# A nanobody against the damage-inducible protein DinB

The starting design was a 116-residue nanobody, modelled against a mostly helical face of DinB from Bacteroidota and engaging it with both CDRs and framework. Binding effects were inferred from computed models of the complex, so neither structures nor outcomes were measured.

Target: MNNMVKYHLNIFTEIEKICRQLSHDKFVEKIELLSGSSIGQHIRHIVEFYVCLFSDKDYVNYDERERNLLIENSPLYTLEVLGILKYKLQNLDFEKNVIFKQSLNDDKVFLSTSYARELIYLGEHTIHHFALIKIGITALCPELDLDQNFGVADSTIKYRSTQTSTKCAS

Starting nanobody: EVQLVESGGGQVETGGSLRLSCQASGSNALTFPMAWFRQRPGKEREFVATIYGLINKPTYGSSVKGRFTISRDNAKSTVYLQMNSLKPEDTAVYYCYATHDWTLSWGQGTQVTVSS

Numbering is sequential along each chain rather than following an antibody scheme. The nanobody's Pro33, Tyr52 and Thr99 gathered around target Tyr77, while its Trp102 lay against target Val51, Val81 and Ile84. Nanobody Phe37, Tyr97, Leu104 and Trp106 covered the target stretch from Glu66 to Leu70, and Phe47, Thr59 and Tyr60 met target His24.

## Pro33→Phe + Tyr52→Leu

This candidate was predicted to underperform the starting design. In CDR1, Pro33 had rested on target Tyr77; in CDR2, Tyr52 had contacted target Leu76 and Tyr77 and hydrogen-bonded to Glu80. The candidate had no reliable pose, so the changes could not be told apart.

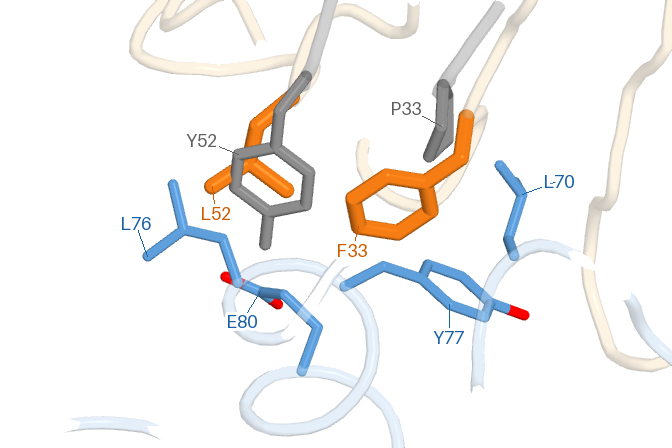
Pro33→Phe + Tyr52→Leu near target Leu76, Tyr77 and Glu80, with old side chains gray, new ones orange and target residues blue. The close-ups each come from a single predicted structure, whose polar contacts are dashed; the text follows the consensus of the predictions, so the two can differ.

## Ala35→Gly + Lys57→Leu

The modelled effect of this pair was a severe impairment. Ala35 in CDR1 had only grazed target Leu70, as Lys57 in CDR2 had grazed Leu76. Such marginal contacts do not explain why the model lost a dependable placement.

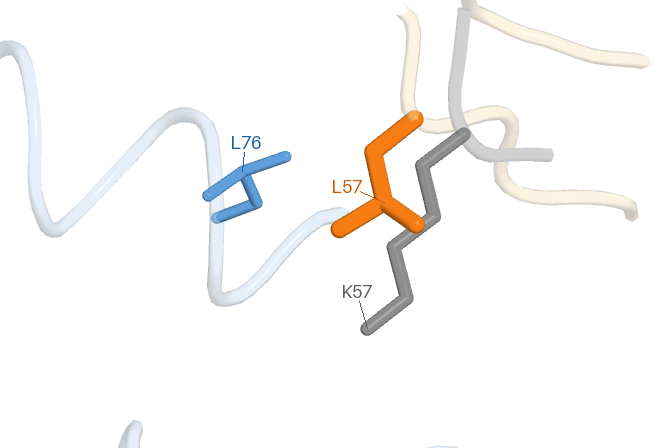
Lys57→Leu beside target Leu76.

## Trp102→Arg

This change produced much weaker predicted binding. The CDR3 indole had covered target Val51, Val81 and Ile84, and with arginine no convincing pose emerged. A flexible, charged side chain is probably a poor substitute on so nonpolar a patch.

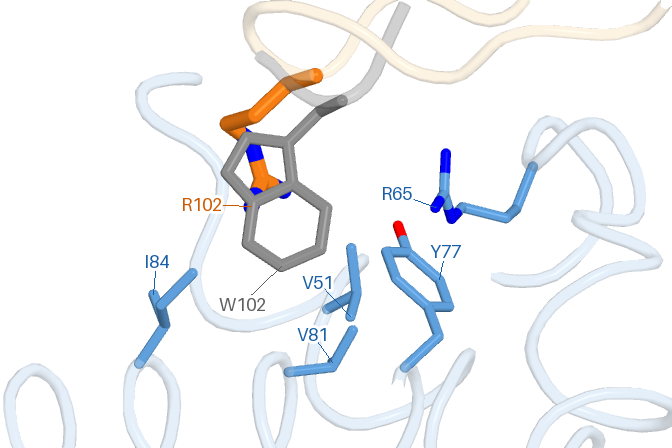
Trp102→Arg, laid onto the earlier design's pose, near target Val51, Val81 and Ile84.

## Leu104→His

With histidine installed, the nanobody was predicted to be a roughly equivalent binder. Leu104 in CDR3 had lain against target loop residues Glu66 and Asn68. Histidine kept only Glu66, while nanobody Trp102 picked up target Leu85, apparently an even trade. The starting sequence remained the working design.

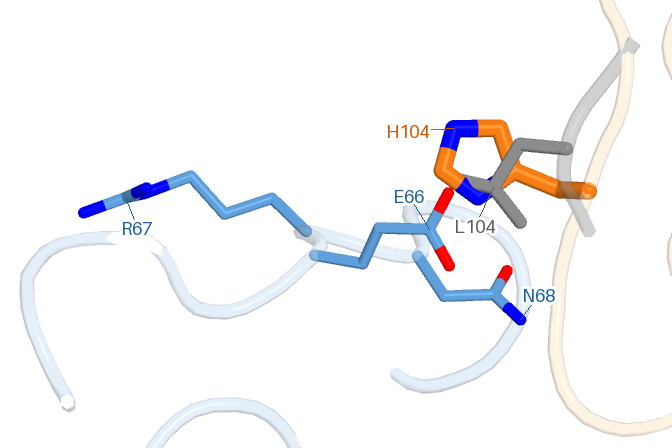
Leu104→His beside target Glu66, Arg67 and Asn68.

## Pro33→Ile + Thr50→Val

In this candidate, the computed interaction was strongly disfavoured. Pro33 had sat on target Tyr77, and Thr50 in CDR2 had brushed Leu70 and Ser74. No trustworthy pose remained. Both candidates replacing the proline had now fared badly, hinting that its compact, rigid ring mattered, though neither changed it alone.

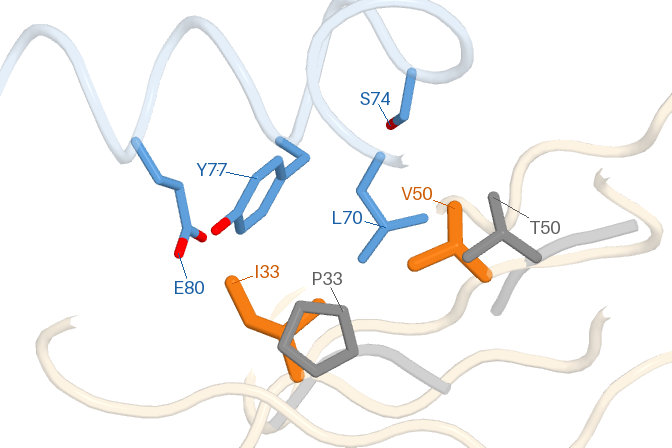
Pro33→Ile + Thr50→Val near target Leu70, Ser74 and Tyr77.

## Leu54→Ser + Leu104→Thr

Carrying these changes, the nanobody was predicted to bind better, and both entered the working design. Position 54 in CDR2 made no consistent target contact before or after. Thr104 retained leucine's packing against target Glu66 and Asn68 and added hydrogen bonds to Glu66, one involving backbone; nanobody Thr99 also gained a hydrogen bond to Asn68. A small hydroxyl side chain plausibly suited this polar loop, although the serine may have contributed.

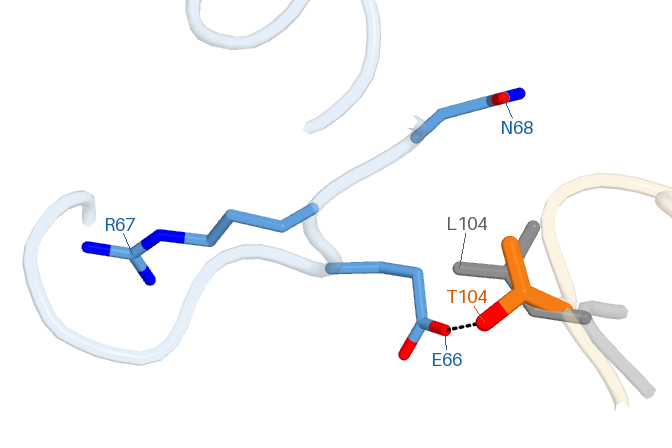
Leu104→Thr beside target Glu66, Arg67 and Asn68.

## Thr50→Phe + Tyr97→Leu

This pair fell far short of the working design in the predictions. Tyr97 in CDR3 had lain on target Leu70 and hydrogen-bonded to the backbone of Leu69, which a leucine side chain cannot do. Phenylalanine meanwhile added bulk where Thr50 had scarcely reached the target. The complex could not be placed reliably, and either change might have been responsible.

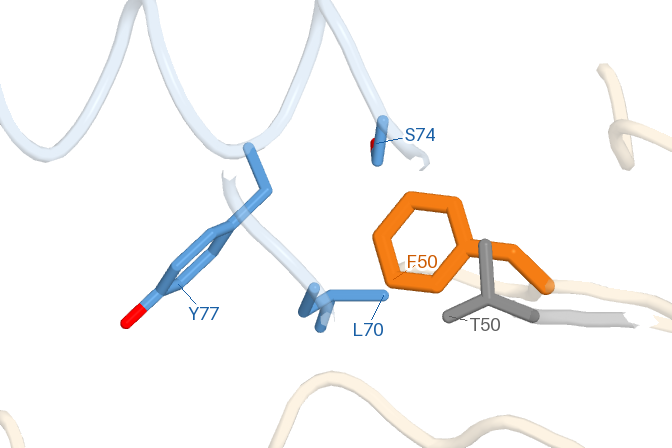
Thr50→Phe near target Leu70, Ser74 and Tyr77.

## Thr50→Tyr + Tyr97→Gly

Here the models pointed to a major impairment, again without a settled pose. Glycine removed both the ring that had covered target Leu70 and the hydroxyl available to Leu69. A tyrosine at 50, previously only a glancing neighbour of Leu70, evidently did not compensate.

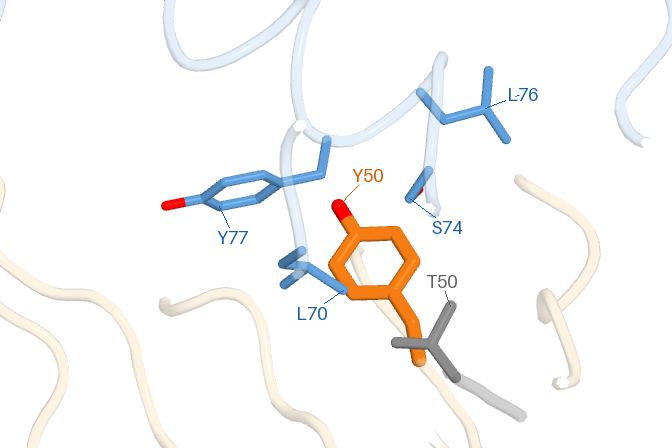
Thr50→Tyr near target Leu70, Ser74 and Tyr77.

## Tyr52→Ile + Trp102→Ser

These changes gave far weaker modelled binding. Ile52 lost tyrosine's hydrogen bond to target Glu80 but lay against Leu76 and Tyr77. Trp102 had spanned target Val51, Val81, Ile84 and, in this working design, Lys88, whereas serine merely skimmed Val51 and Glu66. Uncovering that hydrophobic patch was probably the greater cost.

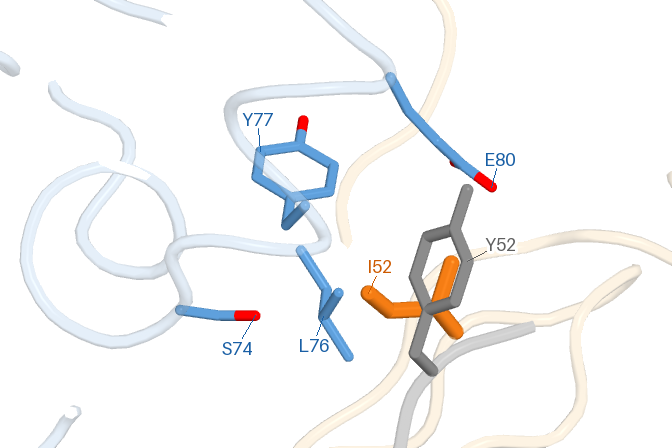
Tyr52→Ile near target Leu76, Tyr77 and Glu80.

## Tyr97→Asp + Thr103→Phe

With this pair in place, the nanobody was expected to be a greatly inferior binder. Aspartate put a short, charged group where Tyr97 had met target Leu69 and Leu70, a likely mismatch. Thr103 in CDR3 had only grazed target Glu66, and without a credible pose the phenylalanine's role stayed unknown.

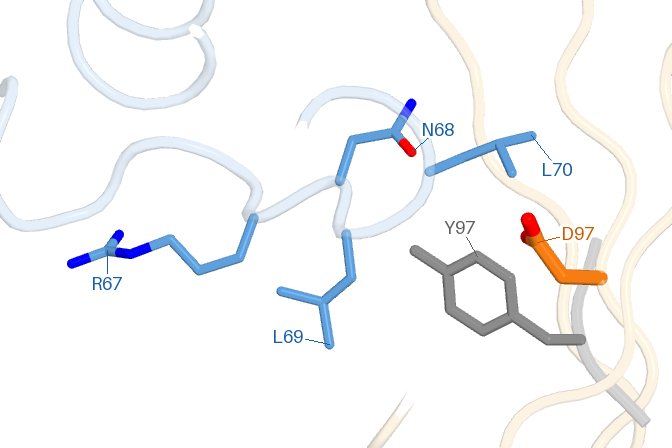
Tyr97→Asp near target Asn68, Leu69 and Leu70.

## Trp102→Arg alongside Ser54 and Thr104

On this background, arginine left the predicted interaction heavily disfavoured. The tryptophan's contacts with target Val51, Val81, Ile84 and Lys88 gave way to an uncertain pose. Seeing this single change fail twice strengthened the case for a large nonpolar surface here.

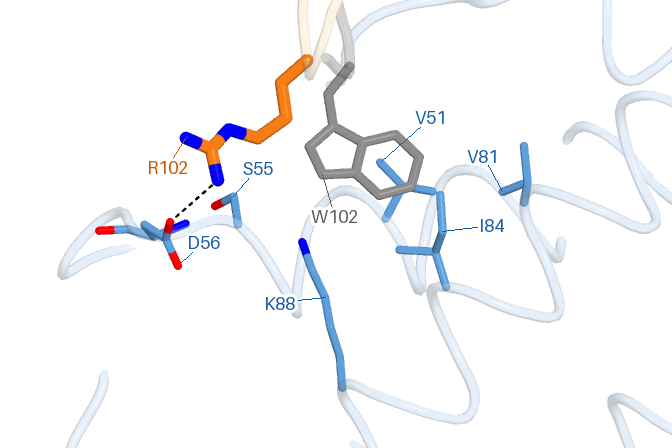
Trp102→Arg near target Val51, Val81, Ile84 and Lys88.

## Thr50→Tyr + Thr104→Gln

This candidate was predicted to bind worse than the working design. Tyr50 made fuller contact than threonine had, reaching target Leu70, Ser74 and Tyr77. Gln104, however, kept only Asn68 and lost the hydrogen bonds to Glu66, and nanobody Trp102 slipped off target Lys88. Since a pose survived with Tyr50, the earlier collapse with Gly97 probably owed more to the glycine.

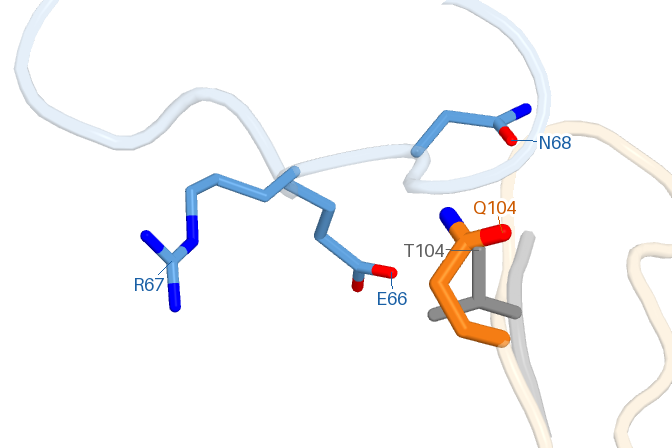
Thr104→Gln beside target Glu66, Arg67 and Asn68.

## Tyr52→Leu

This change outperformed the working design by a wide predicted margin and was carried forward. Tyr52 had contacted target Tyr77 and hydrogen-bonded to Glu80; leucine instead settled against Leu76 and Tyr77. Nanobody Ser54 took up a hydrogen bond to Glu80, while Trp102 lost target Lys88.

An aliphatic side chain seemed to suit this pair of target residues, perhaps helped by the serine's new bond. The earlier Leu52 candidate had lacked Ser54 and Thr104 and carried Phe33, while Ile52 had come with the loss of Trp102, so those companions may have masked a benefit.

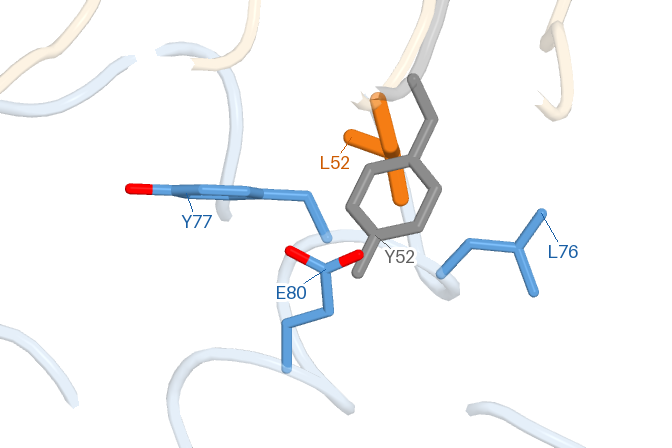
Tyr52→Leu near target Leu76, Tyr77 and Glu80.

## Pro33→Arg + Tyr97→Leu

The computed result was a substantial impairment. Arg33 kept proline's contact with target Tyr77 and added a salt bridge to Glu80, but Leu97 lost the hydrogen bond to Leu69 and hardly reached Leu70. Elsewhere, nanobody Lys65 paired with target Asp25, Thr99 bonded to Tyr77 and Thr50 met Leu70, while Ser54 lost Glu80 and Trp102 lost Val81. The new salt bridges apparently could not offset the losses.

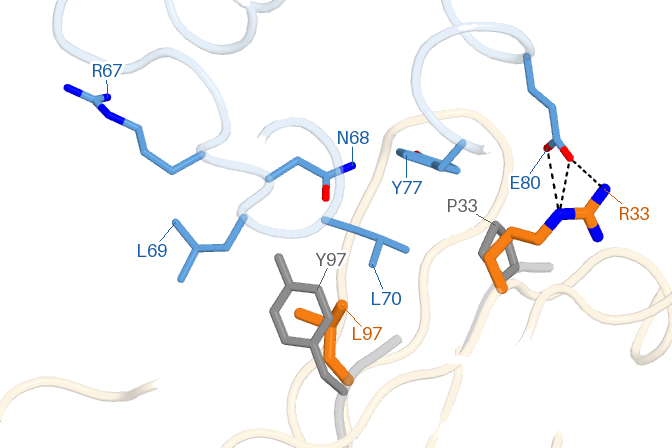
Pro33→Arg + Tyr97→Leu near target Leu69, Leu70, Tyr77 and Glu80.

## Leu30→Thr + Ile55→Ser

These changes produced tighter predicted binding, and both joined the working design. Position 30 in CDR1 had no lasting target contact with either side chain, and position 55 in CDR2 only brushed target Glu80 before and after. The contacts do not explain the gain, although both changes made peripheral positions more polar.

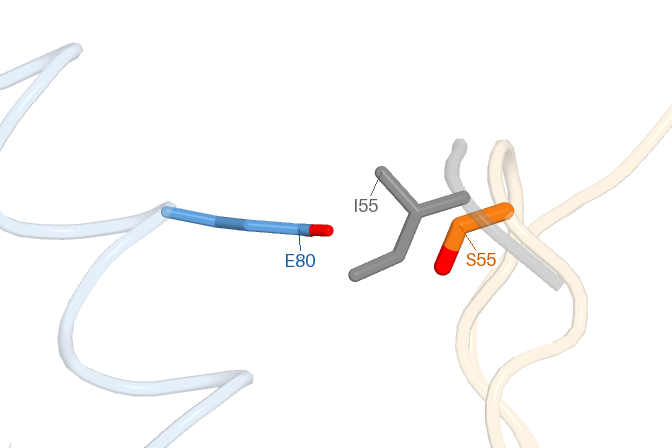
Ile55→Ser beside target Glu80.

## Tyr97→Phe + Thr104→Ile

With these installed, the nanobody was modelled as a far poorer binder. Phe97 kept target Leu70 but lost both its packing and its hydrogen bond with Leu69. Ile104 still lay against target Glu66 and Asn68, without threonine's hydrogen bonds. Nanobody Phe37 lost target Leu70, while Thr50 gained it and Trp102 regained Lys88. Each change removed a hydroxyl, suggesting that packing alone was insufficient, though their separate costs were unresolved.

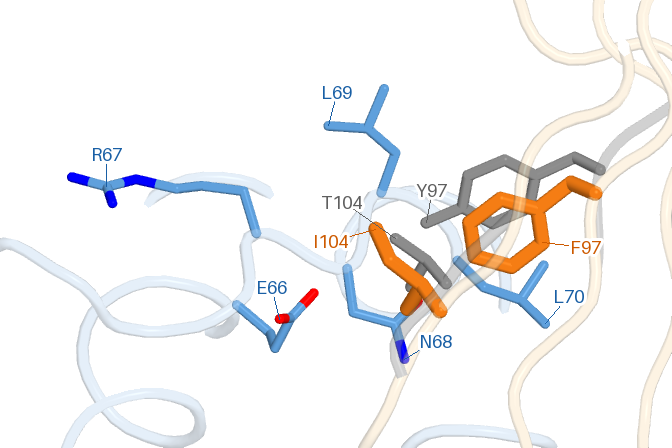
Tyr97→Phe + Thr104→Ile near target Glu66, Asn68, Leu69 and Leu70.

## The resulting design

The best design carried Leu30→Thr + Tyr52→Leu + Leu54→Ser + Ile55→Ser + Leu104→Thr. It was predicted to bind far better than the start, with a confidently modelled interface, although Ser54's bond to target Glu80 was not among its listed contacts.

Final nanobody: EVQLVESGGGQVETGGSLRLSCQASGSNATTFPMAWFRQRPGKEREFVATILGSSNKPTYGSSVKGRFTISRDNAKSTVYLQMNSLKPEDTAVYYCYATHDWTTSWGQGTQVTVSS

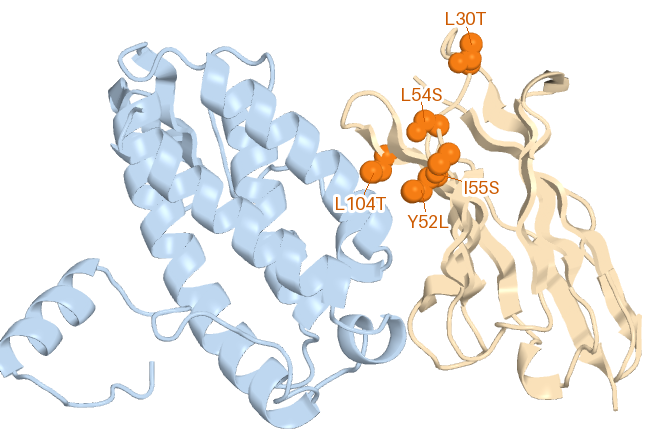
The whole final complex, with the target pale blue, the nanobody pale orange and side chains differing from the start as orange spheres.

## What this target wants

The predictions favor a large hydrophobic side chain, Trp102, over target Val51, Val81 and Ile84, and an aliphatic Leu52 against target Leu76 and Tyr77. These two positions had the clearest evidence from single changes. From paired changes, they favor Tyr97, combining a ring on target Leu70 with a hydrogen bond to the Leu69 backbone, and a small hydrogen-bonding Thr104 beside target Glu66 and Asn68.

Around these, the favored design kept Pro33 and Thr99 on target Tyr77, framework Phe37 and Trp106 on Leu69, and Phe47 and Thr59 on His24, with small polar residues at nanobody positions 30, 54 and 55. The models argue against charged or tiny side chains at 97 and 102, stripping the hydroxyls from 97 and 104 together, and, more tentatively, replacing Pro33 or enlarging Thr50.